User: Which surface of shikimate kinase from Eubacteriales does this 66-residue minibinder cover?

Target: MKKNILLIGMPGCGKSSIGKALSKSMDLKYIDMDDYIEKKTGKAISELFEKGEDYFRDIETECAKEISNMENMLISAGGGIILRKENMDFLKKTSTVIFINRSVKNLLKSKNLGANRPLLKDNENHIYKLYNDRIGLYKKYADIEVDNNGYFKNCVEEIMRKIR

Starting binder: SREEIIEALEELEAAIDFGIEFYQEMLREPPVYGLGEEEQEEYRERKEEFEEFREIVREMLRELRQ

Predicted complex (target, then binder):
Amino acid sequence: MKKNILLIGMPGCGKSSIGKALSKSMDLKYIDMDDYIEKKTGKAISELFEKGEDYFRDIETECAKEISNMENMLISAGGGIILRKENMDFLKKTSTVIFINRSVKNLLKSKNLGANRPLLKDNENHIYKLYNDRIGLYKKYADIEVDNNGYFKNCVEEIMRKIR
Amino acid sequence: SREEIIEALEELEAAIDFGIEFYQEMLREPPVYGLGEEEQEEYRERKEEFEEFREIVREMLRELRQ
Repeated sequence: MKKNILLIGMPGCGKSSIGKALSKSMDLKYIDMDDYIEKKTGKAISELFEKGEDYFRDIETECAKEISNMENMLISAGGGIILRKENMDFLKKTSTVIFINRSVKNLLKSKNLGANRPLLKDNENHIYKLYNDRIGLYKKYADIEVDNNGYFKNCVEEIMRKIR
Repeated sequence: SREEIIEALEELEAAIDFGIEFYQEMLREPPVYGLGEEEQEEYRERKEEFEEFREIVREMLRELRQ
């Protein structure tokens, strides 16, 4: 059995909320990699991105290496973690990788929950394109894939059954 | 029933959390998601609205669980 569990997936797929629920149920320490990066650098990720995407991705890779050496962790990773094979080489050595597959339709439904006004610009096509570009990588690196298009509690229960 | 209402609010809280997670991750990497400055400001406002909504739902849950 691997020492850690790693959650991957699109923004808004439930990595944080499912991750926190799982960590509590399984007595694991919860860590958000983006929070770790911000604590390590003392800067917001948006500030790191201003220096260039490669600058941020180099820091993300270093943090992946550091986190892969930890034990007893439930790790939530940013949506782009799968873009560098090196990240996944480090993380998969010590983590069971779970892809939380949430449809773009439901990702967009959640962001529009209770909306009384339209957004200023329509970027929904960007989300579809990004999902299409990344879905193959999420599936490639995942040891386990779960669907998060129904009830939250059912997704958490399915993950716990599949990990045992 | 009280239990059915609690379960519905827990699912609503999760849905709100998914929206917050969406906005937060998008705001961390704006160029990846094609966000200009106006979109980023709108996303910050929407995230704040979701956080307020989440607190309302959490208060309702606290009252029902007493």

Reply: Its first helix lies along the target's phosphate-binding loop, Pro11 to Ser17, between Phe152 and an acidic patch around Asp34. Its following loop meets target Phe49 and Leu130, and its second helix faces the target stretch from Lys111 to Asn123. The structures and all effects on binding are model predictions, untested by any assay.

User: Taking that as the parent, what does E21D+E29W+E45G+E49R do?

Reply: Binder Glu21 hydrogen-bonds to the phosphate-binding loop, Glu29 pairs with target Arg57, and Glu45 and Glu49 pair with target Arg117. The calculation strongly disfavors this mutant. Trp29 finds hydrophobic neighbors, but the shorter Asp21 hardly reaches the loop and those salt bridges vanish, probably outweighing the gain.

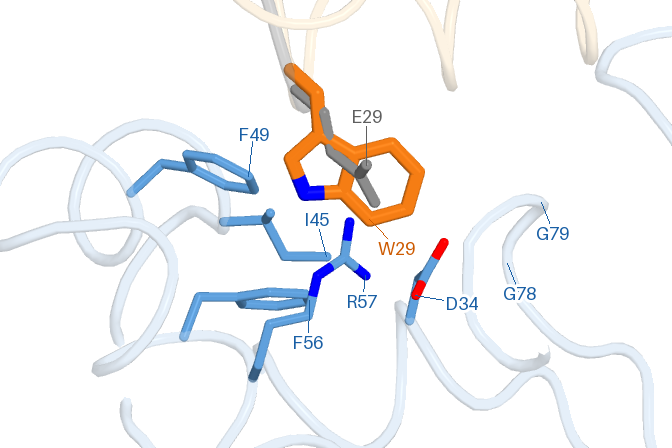
E29W is shown near target Ile45, Phe49 and Phe56, with the old side chain gray, the new one orange and target residues blue. Dashes in these pictures mark polar contacts in a single prediction; only those that persist from model to model count as bonds in the text.

User: And E11S+E21K+E29I+R46L?

Reply: Besides Glu21 and Glu29, this changes binder Glu11, which bonds to the target backbone at Phe152 and Lys153, and Arg46, which does so at Lys111. It is strongly disfavored. Lys21 pairs with target Asp32 and Asp35, Ser11 holds nothing, and the binder shifts, suggesting that the glutamates help position it.

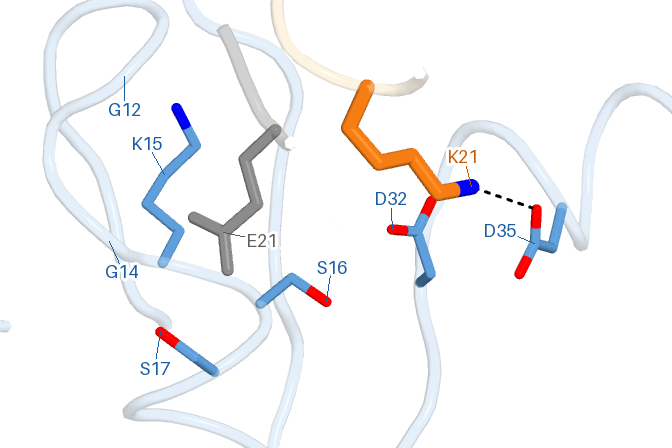
E21K is shown with target Ser17, Asp32 and Asp35.

User: What about E11Y+Q24R+E25I+Y43V?

Reply: On the binder, Glu11 holds the target backbone, Gln24 grazes target Asp35, Glu25 pairs with target Lys15, and Tyr43 bonds to target Asn123. The mutant is heavily disfavored. It cannot be placed reliably, so no contacts explain why.

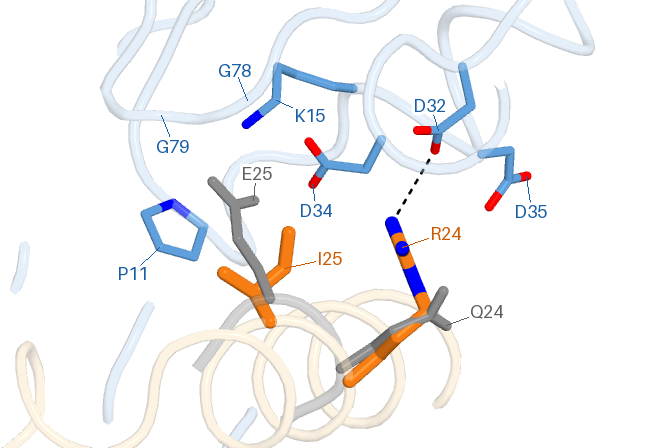
Q24R+E25I is shown near target Lys15 and Asp35.

User: How does L27I+R28K+E49Q fare?

Reply: Late in the first helix, Leu27 brushes target Ser46 and Arg28 bridges target Asp34, Asp35 and Glu38. Binder Glu49 pairs with target Arg117. The calculation disfavors the change. Lys28 keeps only the Asp34 bridge and Gln49 disengages. Lysine probably cannot span the acids as arginine's broad guanidinium group does.

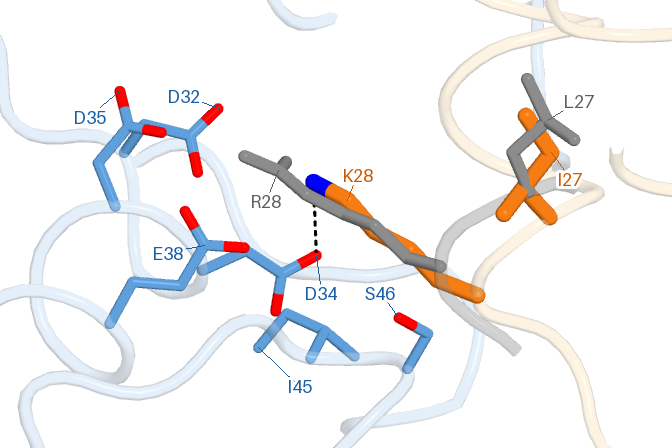
L27I+R28K is shown with target Asp34, Asp35 and Glu38.

User: What happens with E21L+E29Y+Y33L+E42L?

Reply: Binder Glu21 and Glu29 make the polar contacts described, Tyr33 rests on target Pro11 and Leu130, and Glu42 on target Leu119. This set is strongly disfavored. Tyr29 lies against target Phe49 and Phe56, but Leu21 cannot hydrogen-bond through its side chain, Leu33 keeps only Leu130, and Leu42 detaches. Added hydrophobicity apparently does not compensate.

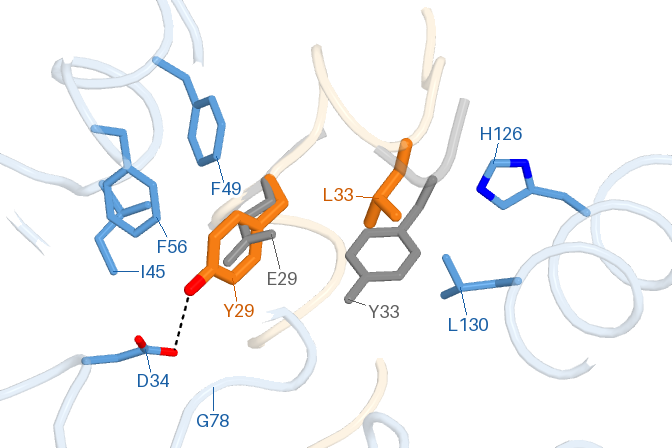
E29Y+Y33L is shown near target Phe49, Phe56 and Leu130.

User: And Y23E+E25D+Y33F+E38D?

Reply: Binder Tyr23, Glu25 and Tyr33 touch target Lys111, Lys15 and Leu130 respectively, while binder Glu38 is free. The mutant comes out disfavored. Phe33 preserves the packing, but Glu23 nearly lets go. Asp25 loses the salt bridge yet stays near target Asp34, possibly leaving an uncompensated repulsion.

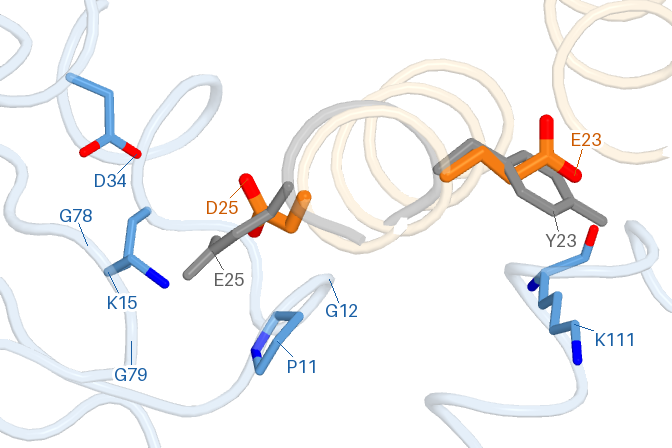
Y23E+E25D is shown with target Lys15, Asp34 and Lys111.

User: What about R28E+E38D+R46K?

Reply: In the binder, Arg28 engages the acidic patch, Glu38 has no partner, and Arg46 bonds to target Lys111. The calculation disfavors this combination. Lys46 loses contact, and Glu28 sits beside target Asp34 and Glu38, where like charges probably repel.

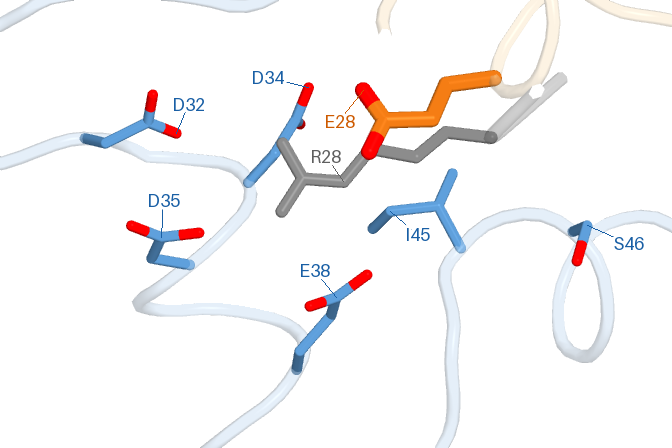
R28E is shown beside target Asp34, Asp35 and Glu38.

User: What does A14I+F18E+E25Y+E49K do?

Reply: Binder Ala14 and Phe18 flank target Phe152, while Glu25 and Glu49 form salt bridges. The result is strongly disfavored. Glu18 pairs with target Arg102 and Tyr25 bonds to target Asp32, but both original bridges disappear. Although Ile14 still touches Phe152, binder Glu11 slips off it, which may add to the cost.

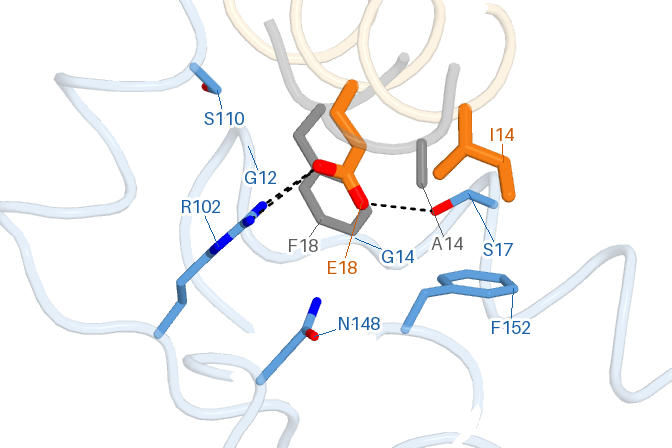
A14I+F18E is shown with target Ser17, Arg102 and Phe152.

User: And M26S+E29N+E45I+E49M?

Reply: Binder Met26 leans on target Ile127, and the glutamates pair with target Arg57 and Arg117. The calculation disfavors this by a wide margin. Of the new residues, only Asn29 keeps a steady contact, with target Phe49. Lost charge pairing is a plausible cause.

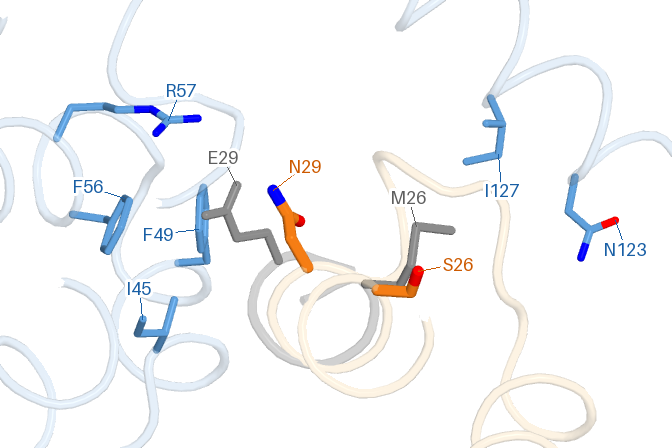
M26S+E29N is shown near target Phe49, Arg57 and Ile127.

User: How about E21Q+E25D+E49A?

Reply: These glutamates meet target Ser17, Lys15 and Arg117 respectively. Replacing them is disfavored. Gln21 merely rests on target Ser16, Asp25 misses Lys15, and Ala49 touches nothing. A loop built for phosphate may prefer a carboxylate at binder position 21, with glutamate's full reach.

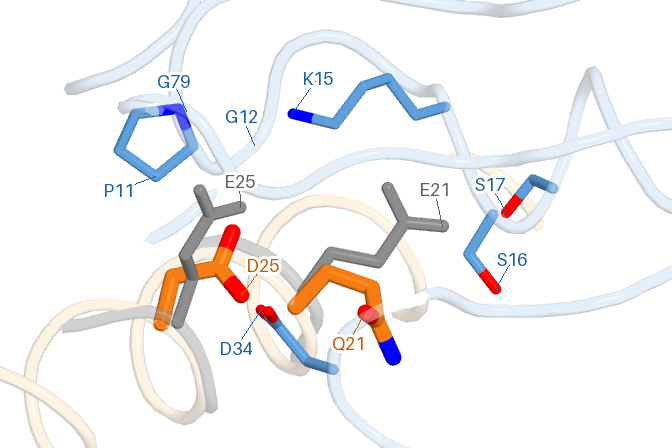
E21Q+E25D is shown with target Lys15, Ser16 and Ser17.

User: What comes of E21T+R28W+E42K+F50M?

Reply: Binder Glu21 holds the phosphate-binding loop and Arg28 the acidic patch; Glu42 touches target Leu119, and Phe50 target Lys111 and Leu113. This mutant is disfavored. Lys42 moves to target Leu120, Trp28 packs without salt bridges, and Thr21 and Met50 only skim the surface. Bulk seems a poor replacement for charge here.

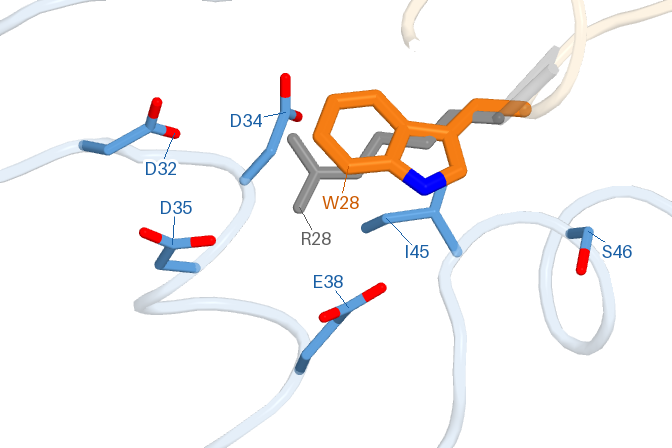
R28W is shown against target Asp34 and Ile45.

User: And E11L+F18S+E42F?

Reply: Binder Glu11 and Phe18 both contact target Phe152, and Glu42 contacts target Leu119. The calculation strongly disfavors the set. Ser18 bonds to target Arg102 and Phe42 meets target Arg117 and Leu120, but Leu11 retains only target Tyr151. Losing Glu11's hydrogen bonds may matter, as may Glu21's release of target Ser17.

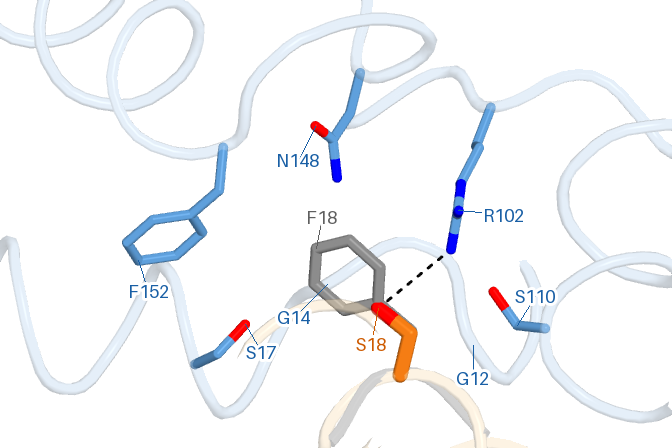
F18S is shown with target Arg102 and Phe152.

User: What about E7R+R28Q+Y43R?

Reply: Binder Glu7 pairs with target Lys153, Arg28 with the acidic patch, and Tyr43 bonds to target Asn123. The change is disfavored. Gln28 hydrogen-bonds to target Asp34, neither new arginine finds a firm partner, and the binder shifts, perhaps because salt bridges at both ends of its first helix are gone.

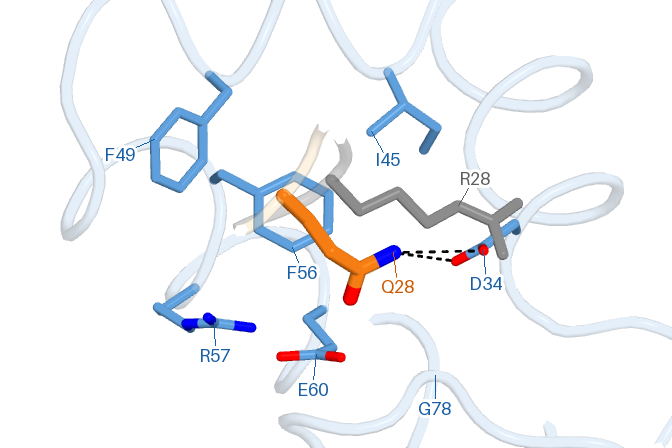
R28Q is shown near target Asp34, Phe56 and Arg57, with the old binder overlaid on the new pose.

User: How does A15P+F18M+R46E fare?

Reply: Binder Ala15 grazes target Ser110, Phe18 lies between target Gly14 and Phe152, and Arg46 bonds to target Lys111. The calculation disfavors this mutant. Met18 touches target Gly14 and Arg102 and Glu46 pairs with Lys111, but binder Glu7 and Glu11 lose contacts. Proline, lacking a backbone amide hydrogen, may distort their helix.

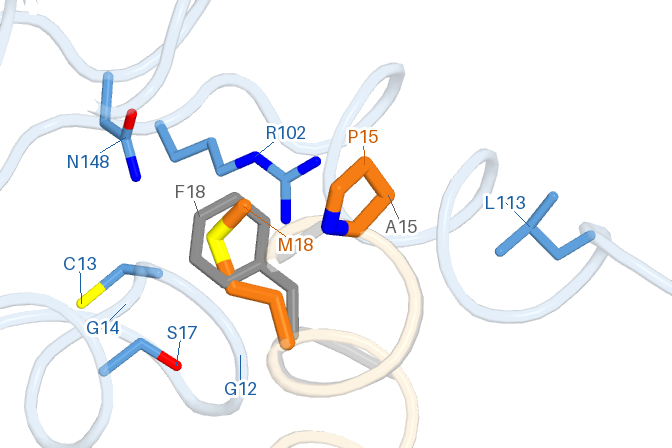
A15P+F18M is shown with target Gly14, Arg102 and Leu113.

User: And F18S+Y23E+Y43L?

Reply: These aromatic residues touch target Phe152, Lys111 and Asn123 respectively. The calculation is indifferent, so the parent stays. Ser18 meets target Gly12, Leu43 meets target Leu120, and Glu23 contributes little. Fresh packing by binder Phe22 and Met26 may offset the losses, which include hydrogen bonds from Glu21.

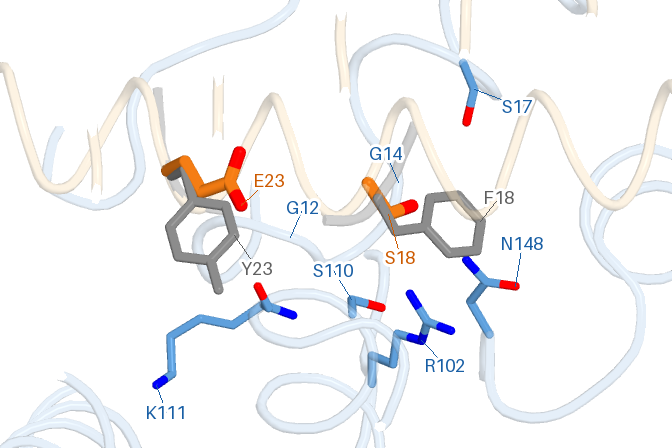
F18S+Y23E is shown near target Gly12 and Lys111.

User: What does A15E+F18M+R46S+F50H do?

Reply: Binder Ala15 scarcely reaches target Ser110, Phe18 lies against target Arg102, and Arg46 and Phe50 contact target Lys111. This mutant is favored by the calculation and becomes the parent. Glu15 pairs with Arg102 and bonds to Ser110, His50 bonds to the backbone of Ser110 and Lys111, Met18 stays on Arg102, and binder Ser46 is free. The new polar contacts probably help, though no substitution is isolated.

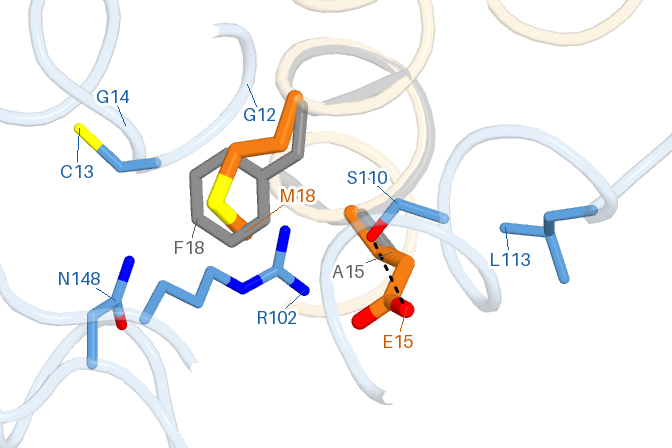
A15E+F18M is shown with target Arg102, Ser110 and Leu113.

User: What about Y23L+E25T+M26A on that parent?

Reply: Binder Tyr23 bonds to target Lys111, Glu25 pairs with target Lys15, and Met26 touches target Ile127. The calculation favors the mutant, and all three substitutions carry forward. Leu23 rests on Lys111, Thr25 on target Pro11, and Ala26 on nothing. Binder Met18 and Glu21 gain contact with target Gly12, though Glu21 leaves target Ser17. Smaller side chains may let the helix settle differently against the loop.

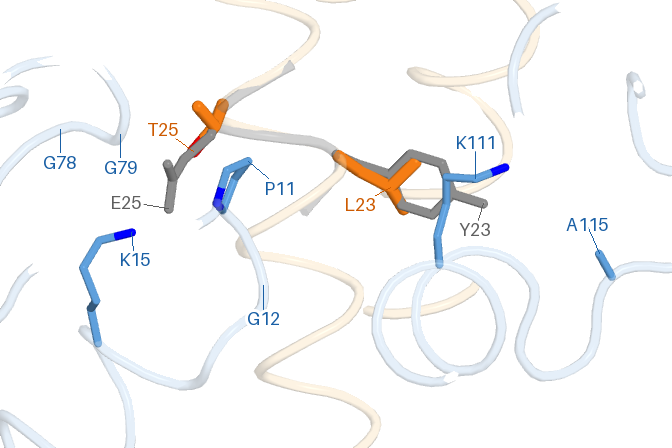
Y23L+E25T is shown near target Pro11, Lys15 and Lys111.

User: And A26S+E29M+S46R+F53R?

Reply: Binder Ala26 and Ser46 make little or no contact, Glu29 pairs with target Arg57, and Phe53 covers target Leu113. The outcome is about level, and the parent is kept. Ser26 stays free, Met29 nestles among target Ile45, Phe49 and Phe56, and the arginines hydrogen-bond along target Asn112 to Gly114, plausibly balancing the lost bridge.

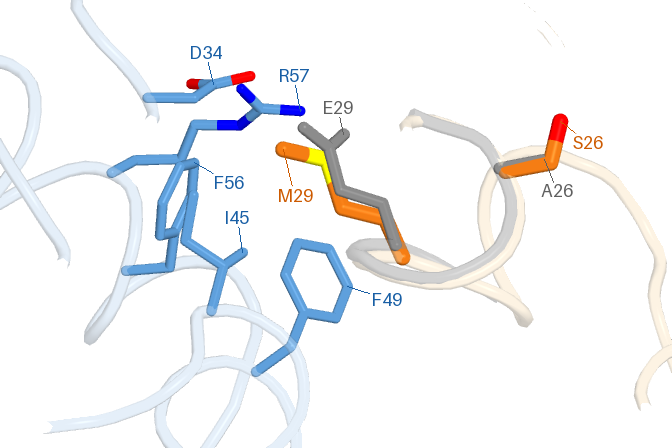
A26S+E29M is shown with target Ile45, Phe49 and Phe56.

User: How does A14R+E15D+I16L+V32Q fare?

Reply: The original residues touch target Phe152, Ser110, Leu113 and Leu130 respectively. The calculation strongly disfavors this mutant. The three helix positions keep those partners, while Gln32 trades Leu130 for hydrogen bonds to target Glu53 and Arg134. Binder Glu29 loses its salt bridge and Phe53 its packing, but the contacts do not clearly explain so large a drop.

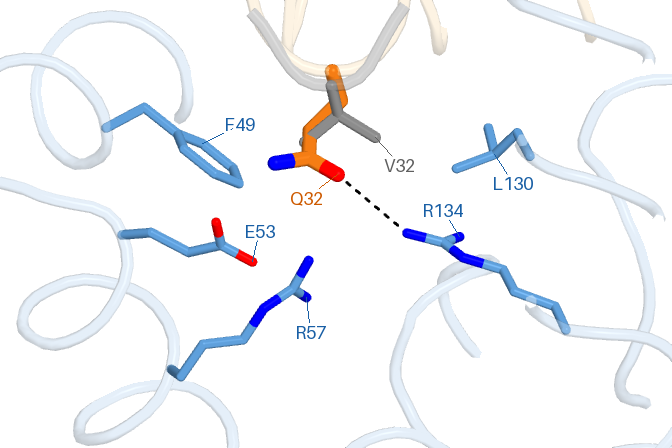
V32Q is shown near target Phe49, Glu53 and Arg134.

User: Which design is best overall?

Reply: The calculation's choice is the starting binder with A15E+F18M+Y23L+E25T+M26A+R46S+F50H, whose interface is confidently predicted.

Final binder: SREEIIEALEELEAEIDMGIEFLQTALREPPVYGLGEEEQEEYRESKEEHEEFREIVREMLRELRQ

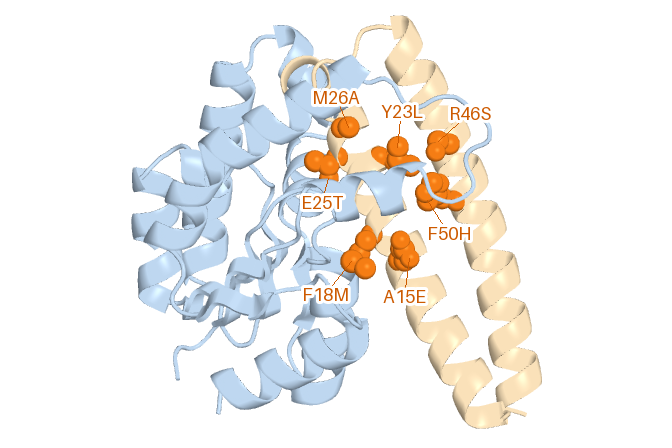
The whole complex is shown with the target pale blue, the binder pale orange and side chains that differ from the start as orange spheres.

User: What does this target want from a binder?

Reply: Substitutions always come in groups here, so individual roles are inferred. The predictions favor binder glutamates at position 11 for the target backbone at Phe152 and Lys153, at 21 for the phosphate-binding loop, and at 45 and 49 for target Arg117, with arginine at 28 for the acidic patch. They also favor binder Glu15 and His50 near target Ser110, together with Met18, and the smaller trio Leu23, Thr25 and Ala26. Binder Phe22, Val32 and Tyr33 supply hydrophobic packing around target Pro11, Phe49 and Leu130.

Binder positions 18, 29 and 46 can vary in some combinations, and the salt bridge to target Lys15 appears dispensable. The predictions argue against replacing the charged anchors at 11, 21, 28, 45 and 49, even with similar residues, and against aspartate at 25 or proline within the first helix.